Scientist: One arginine on the target's helix stands out, with the binder surrounding it with both acidic and greasy side chains. The target is an ACT domain-containing protein from Clostridium, and the binder is a 75-residue minibinder.

Target sequence: MEKVVNVNFNQGMDSMVRVLNYLRRKEIDVKSVNMEKVNGNDITVSISFHESVSEDKILSHFRKLYDVKDIQMM

Starting binder: NRERYKMQFENLSELPWFVVEIVGVKHFKRIIRMLEEMAEEEEDKEEKKLIKQDVKTYKEVLEEYKKEKGISDEN

In silico complex, binder last:
Amino acid sequence: MEKVVNVNFNQGMDSMVRVLNYLRRKEIDVKSVNMEKVNGNDITVSISFHESVSEDKILSHFRKLYDVKDIQMM
Amino acid sequence: NRERYKMQFENLSELPWFVVEIVGVKHFKRIIRMLEEMAEEEEDKEEKKLIKQDVKTYKEVLEEYKKEKGISDEN
């Protein structure tokens, strides 16, 4: 069963890039990413992780990142 | 105004292509500088190496994107 996280970023595209590159560097297995951009600077993404990625690992990484304004497990 | 972008990719290596299409060359160059600064500030040798690899990838995508769009490089 895949896990989906909704993430809102503090600094738009720059924050999104930092976070997603961070996930890649940590080799966290991301299945898909869907983005919504509001008024140019308000960016929210839905990140789907492969079922092998633990929820605790996901939350541990995101809670450390200053770029993440809000996060919600789906 | 709400804009929705559906990026369905199974490999985050595709991220730079998606980003440059949305923000354009000028902002993408600023993102590259941001990544370079992150690499400079990183004290962990292995993490620094990985961030430098990100910088290289983003630079390669920028050059290819400019060729595809016929954009003349100026900064």

Colleague: That is target R25. Bear in mind that every structure and every effect on binding here is computed, not measured. The binder's helices cover the target helix that carries R25, while its strand pairs with the target strand around V33 to K37.

Scientist: The first trial is E3R/I22V. Binder E3, in the strand, makes a backbone hydrogen bond with target K37, and I22, in the first helix, rests against target M13. Might this variant be expected to bind more poorly?

Colleague: No; predicted binding is similar, so the starting design remains the running best. R3 only grazes target K37 to N39, while V22 still reaches M13. The smaller hydrophobic side chain seems sufficient there.

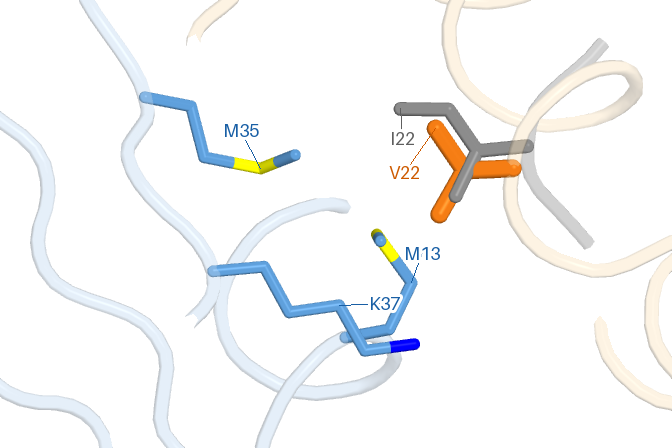
I22V near target M13, M35 and K37, with the old side chain gray, the new one orange and target residues blue. In every panel, a dashed line is a polar contact in that particular model; the description keeps to bonds found in a majority of the models.

Scientist: In N1S/Q8E, binder N1 at the chain's tip and Q8 in the strand start with only glancing contacts, near target V38 and S32 respectively. Is it worth synthesizing if my goal is tighter binding?

Colleague: Probably not; computed binding looks unchanged, and neither change is kept. Both new residues stay peripheral, E8 beside target K31 and S32, although binder K6 now meets target N34. The nearby lysine yields no salt bridge.

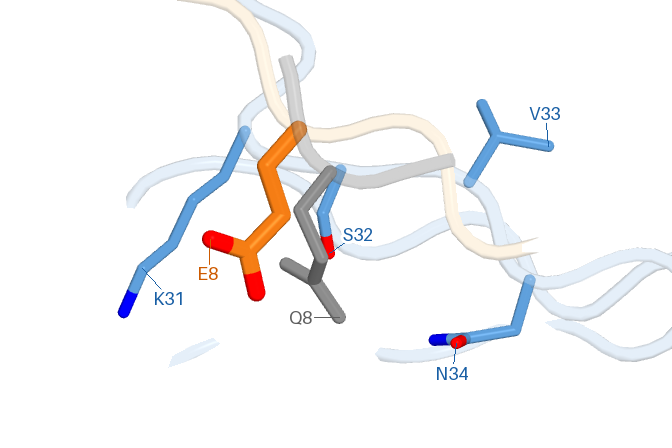
Q8E beside target K31, S32, V33 and N34.

Scientist: R2F/E10R alters the binder's loops, where R2 leans on target V38 and E10 has no lasting contact. Hypothetically, would it make binding worse or better?

Colleague: Neither, by prediction, so it is set aside. F2 also leans on V38, and R10 merely brushes target V30 and K31. Binder F9 gains a backbone bond to target V33 as F18 leaves target M35, perhaps an even trade.

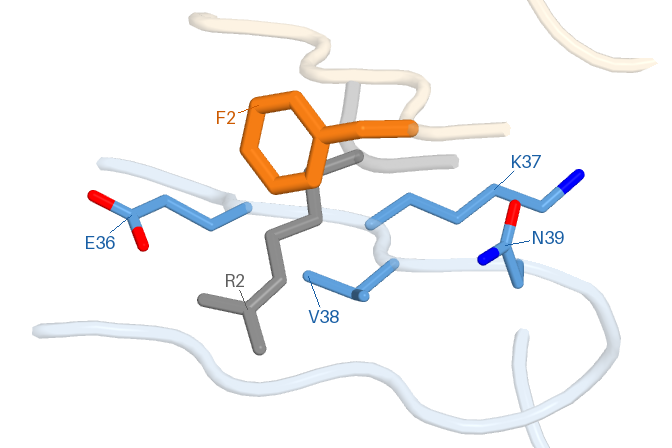
R2F with target E36, K37, V38 and N39.

Scientist: E47M/L50I lies in the binder's third helix. E47 forms salt bridges with target R25 and K26, and L50 lies against R25. Should I expect poorer binding?

Colleague: No; it should be similar in the model, and the running best stands. M47 contacts R25, I50 contacts target R24 and R25, and binder E42 picks up a salt bridge to R25, which may compensate for the missing acid.

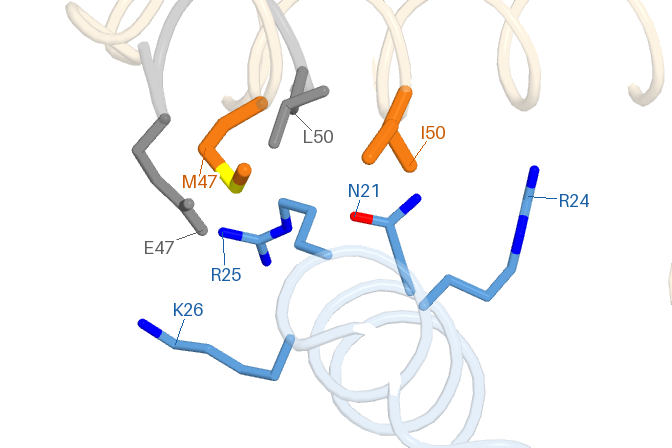
E47M/L50I with target N21, R24, R25 and K26.

Scientist: Binder F18, in the first helix, sits against target M35. Is F18D worth making for tighter binding?

Colleague: No, it is predicted to bind far worse and is dropped. D18 finds no stable partner, the binder shifts, and its L12, L15 and V19 lose contacts with the target helix. A charge replacing a large ring probably disturbs the packing that positions the first helix.

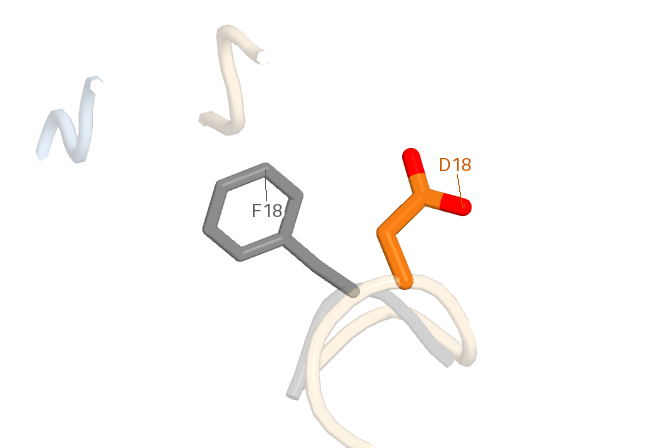
F18D, with the old binder laid onto the new pose and no target residue close enough to draw.

Scientist: Binder D54, in the third helix, forms salt bridges with target R24 and R25. Would D54E hypothetically hurt or help?

Colleague: Neither, in the prediction, so D54 stays. E54 keeps the R25 bridge, loses the one to R24, and lies against target N21. The longer acid apparently suits this basic patch about as well.

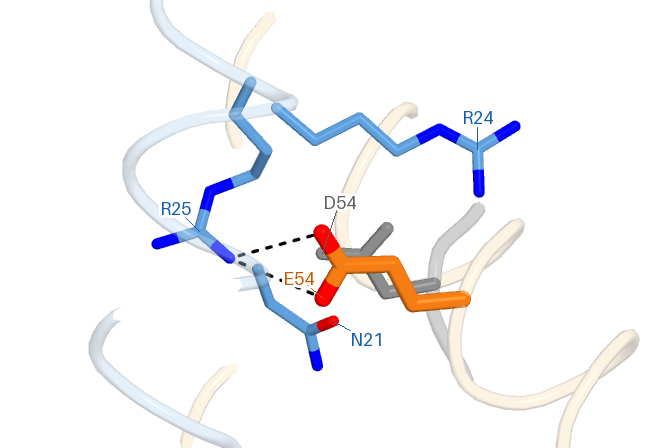
D54E facing target N21, R24 and R25.

Scientist: Take R2N/M38Q. Binder R2 touches target V38, and M38, in the second helix, touches target R18. Might this be expected to bind more poorly?

Colleague: No; it is predicted to bind better and becomes the running best. N2 hydrogen-bonds to target N39, and Q38 stays against R18. Binder M7 and F9 gain backbone bonds to target M35 and V33, although binder H27 loses its bond to target D14. Fuller strand pairing may explain the gain, but neither change can be credited alone.

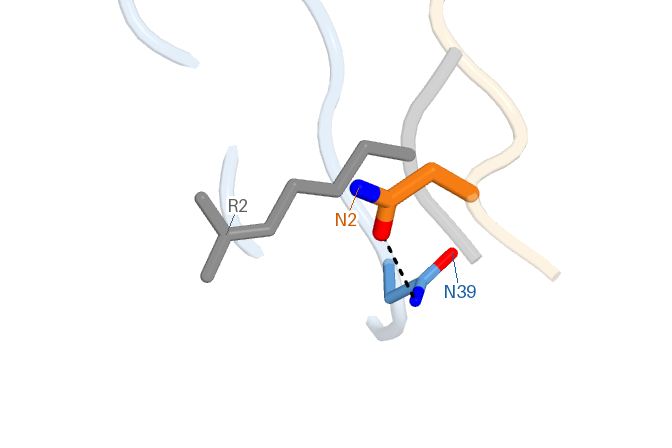
R2N beside target N39, with the old binder laid onto the new pose.

Scientist: On that background comes V19L/I51V. Binder V19, in the first helix, contacts target M13 and V17; I51, in the third, contacts R25. Is it worth synthesizing for tighter binding?

Colleague: Yes, likely; predicted binding improves, and both changes carry forward. Yet L19 only skims target M13, M16 and V17, and V51 hardly reaches R25. Binder M34 gains contact with V17, so the helices may settle differently, but the contacts do not clearly explain the improvement.

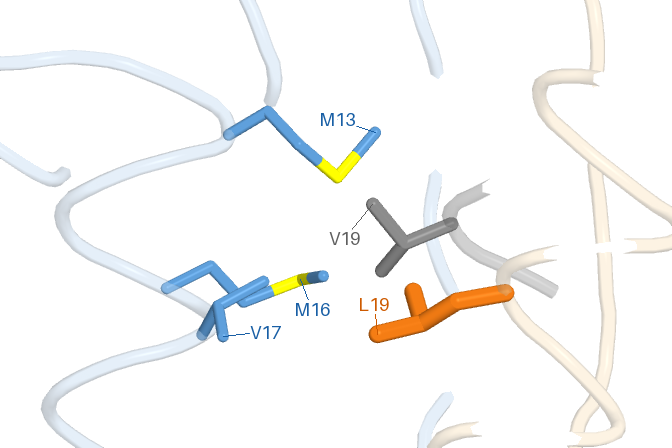
V19L near target M13, M16 and V17.

Scientist: E3F/D54R replaces binder E3, backbone-bonded to target K37, and D54, which now touches N21 as well as bridging R24 and R25. Hypothetically, worse or better?

Colleague: Far worse by prediction, and it is discarded. The binder cannot be placed reliably, so there are no new contacts to read. Repulsion between R54 and the target's arginines is plausible, though F3 may contribute.

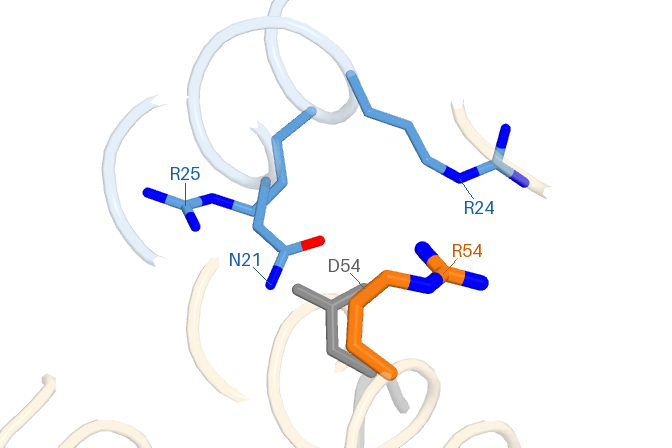
D54R with target N21, R24 and R25.

Scientist: L15Y/D54E pairs the longer acid at that same arginine patch with a change at binder L15, which rests on target L20 from the first helix. Might binding be poorer?

Colleague: Yes, much poorer binding is expected, so neither is kept. Y15 still meets L20 and E54 behaves as before, but binder Y58 loses target V17. Since D54E alone is neutral on the starting design, suspicion falls on tyrosine being too bulky or polar beside L20.

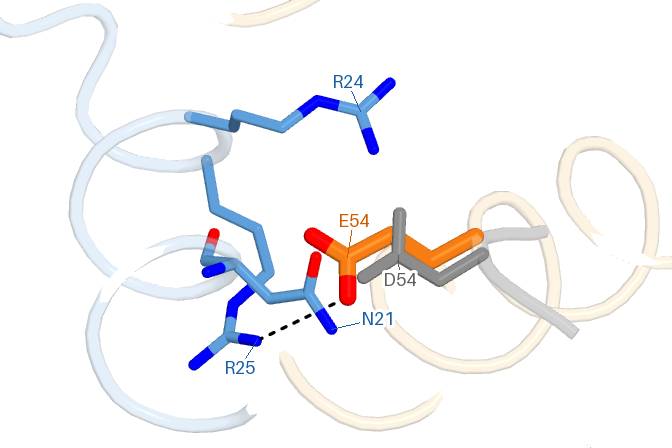
D54E beside target N21, R24 and R25.

Scientist: Binder L19 has only light contact with target M13, M16 and V17. Is L19T worth making if I want tighter binding?

Colleague: No, its predicted binding is worse, and L19 stays. T19 settles against M13 and some earlier contacts return, but binder M34 loses V17. A small polar side chain probably suits this greasy patch less well than leucine, despite the regained contacts.

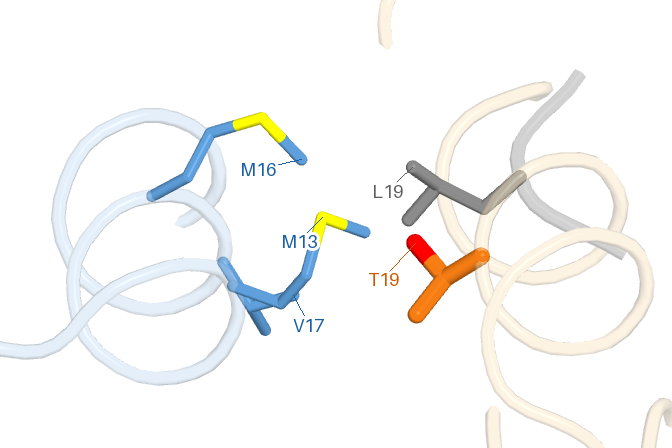
L19T with target M13, M16 and V17.

Scientist: Consider F9Y/I31Y. Binder F9, in the strand, lies along target V30 to V33 and backbone-bonds to K31; binder I31, in the second helix, touches target V17. Would binding hypothetically get worse or better?

Colleague: It is predicted to get far worse, with no dependable bound arrangement, so the running best holds. Both changes add bulk and a hydroxyl where the fit may already be snug. Either could be responsible.

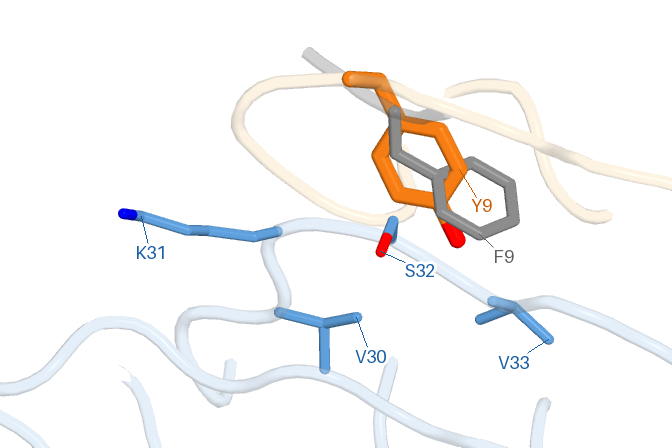
F9Y along target V30, K31, S32 and V33.

Scientist: In Q8R/D54W, binder Q8 starts out brushing target K31 and S32, while D54 engages N21, R24 and R25. Would you expect poorer binding?

Colleague: Yes, far poorer in the model, and the pair is dropped. R8 lies on target N34, and W54 touches N21 and R24 but cannot form salt bridges. Binder R4 also loses its bridge to target E36. Removing the acid at 54 is a likely cause, though it is not isolated.

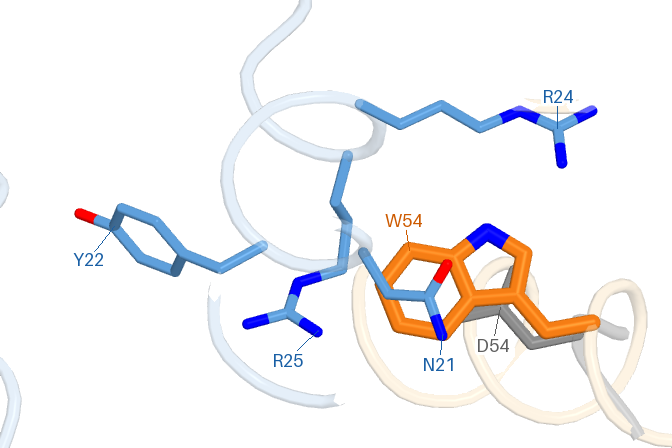
D54W with target N21, Y22, R24 and R25.

Scientist: Binder K6, in the strand, rests against target N34. Is K6H worth synthesizing for tighter binding?

Colleague: Yes, likely; it is predicted to bind better and joins the running best. H6 hydrogen-bonds to N34, and binder Q8 gains a hydrogen bond to the backbone of target K31. This change stands alone, so it earns the credit, probably because the compact ring presents a polar atom close to the asparagine.

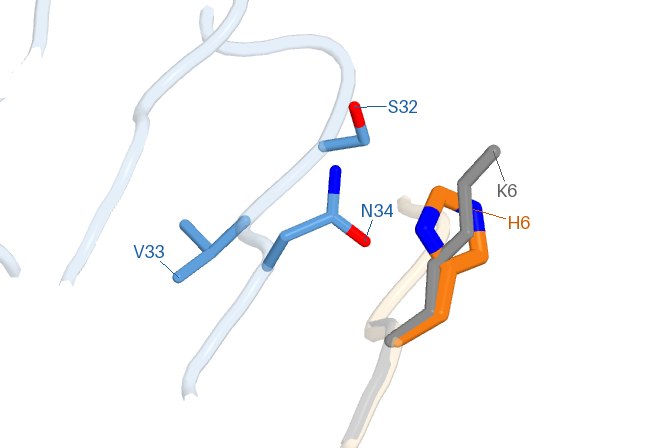
K6H beside target S32, V33 and N34.

Scientist: I31P/E47Q changes binder I31, against target V17, and E47, salt-bridged to R25. Hypothetically, does that hurt or help?

Colleague: It hurts predicted binding greatly and is not kept. P31 still touches V17, Q47 scarcely reaches R25, and several strand contacts disappear. Proline may distort the second helix. It is the likelier culprit, since the acid at 47 is dispensable in E47M/L50I.

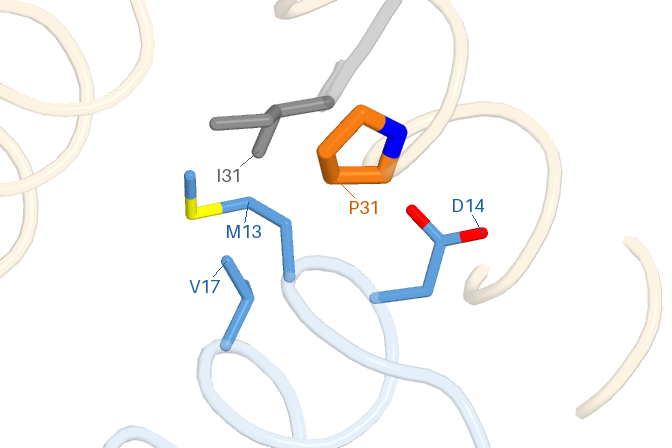
I31P near target M13, D14 and V17.

Scientist: Binder M7, in the strand, both nestles against target V33 and bonds to its backbone. Might M7S be expected to bind more poorly?

Colleague: Yes, a large loss is expected, so M7 stays. S7 backbone-bonds to target M35 instead, binder Y5 loses its own bond to M35, and binder N2 loses its current partner, target E36. Methionine's long nonpolar side chain seems to help keep the strands aligned.

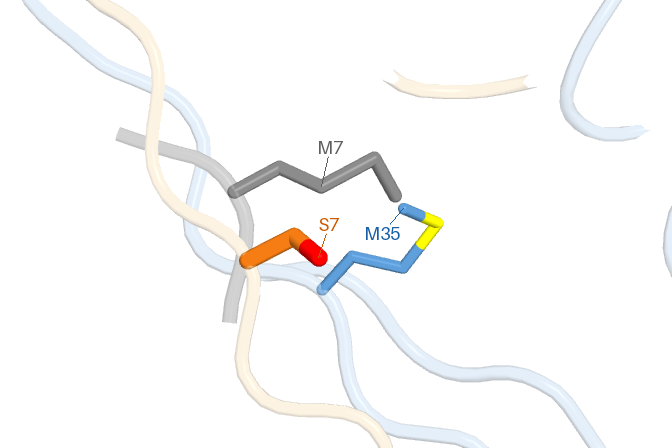
M7S beside target M35, with the old binder laid onto the new pose.

Scientist: For Q8E/W17Y, binder Q8 now bonds to the backbone of target K31, while W17, in the first helix, has no persistent target contact. Is it worth making for tighter binding?

Colleague: Probably not; modelled binding is about the same, and neither change is adopted. E8 gives up that bond, Y17 remains off the interface, and binder N2 meets target V38. The Q8 bond appears dispensable.

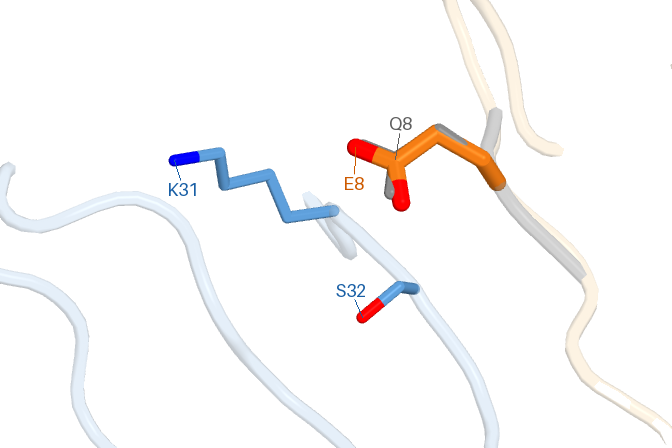
Q8E with target K31 and S32.

Scientist: M7L/Y58F changes binder M7, paired with target V33, and Y58, in the third helix, which contacts target V17 and N21 and hydrogen-bonds to N21. Hypothetically, worse or better?

Colleague: Far worse by prediction, so it is rejected. L7 only grazes target V33 to M35, and F58 keeps its packing without the hydrogen bond. Branched leucine may fit less well than flexible methionine, but the missing hydroxyl could matter too.

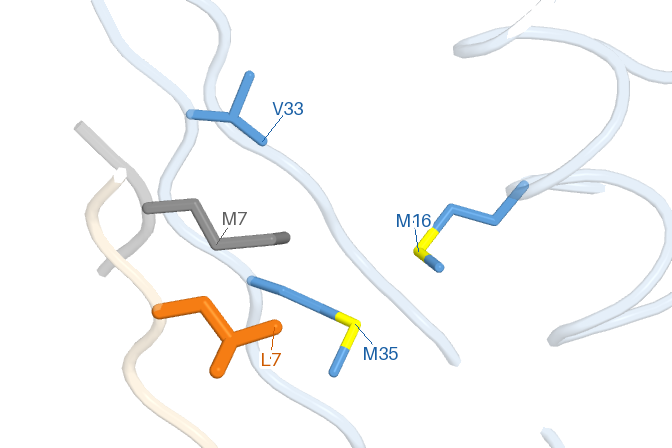
M7L near target M16, V33 and M35.

Scientist: Which design comes out best overall?

Colleague: The one carrying R2N/K6H/V19L/M38Q/I51V. It is predicted to bind far better than the start, with a confidently modelled interface.

Final binder: NNERYHMQFENLSELPWFLVEIVGVKHFKRIIRMLEEQAEEEEDKEEKKLVKQDVKTYKEVLEEYKKEKGISDEN

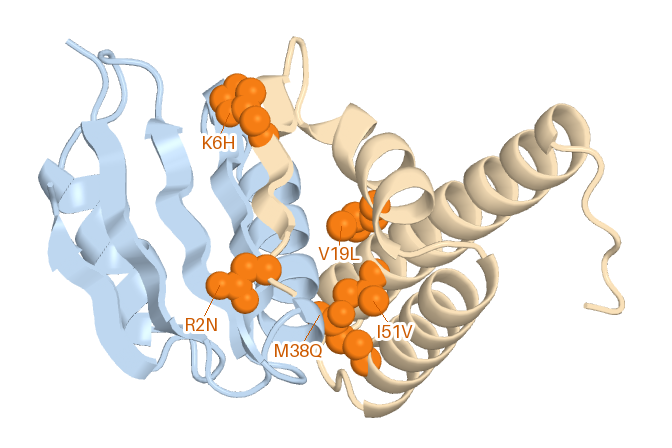
The whole final complex, with the target pale blue, the binder pale orange and side chains that differ from the start as orange spheres.

Scientist: So what does this target want from a binder?

Colleague: The predictions favor a strand paired with target K31 to K37 through the backbones of binder E3, Y5, M7 and F9. Along it they favor methionine at 7 against target V33 and histidine at 6 bonding to N34, with binder F9 lying along the strand and N2 and R4 engaging target E36.

Over the target helix, they favor hydrophobic side chains of moderate size: binder L12 against target L23, L15 against L20, and L19, I31 and M34 around V17. At its polar end, they favor an acid at binder 54 facing target R24 and R25, with binder Y58 bonding to N21.

They argue against aspartate at binder 18, threonine at 19 and serine at 7. Less certainly, because these come in paired changes, they also disfavor tyrosine at 9, 15 or 31, proline at 31, leucine at 7, phenylalanine at 58, and losing the acid that faces the target's arginines at 54.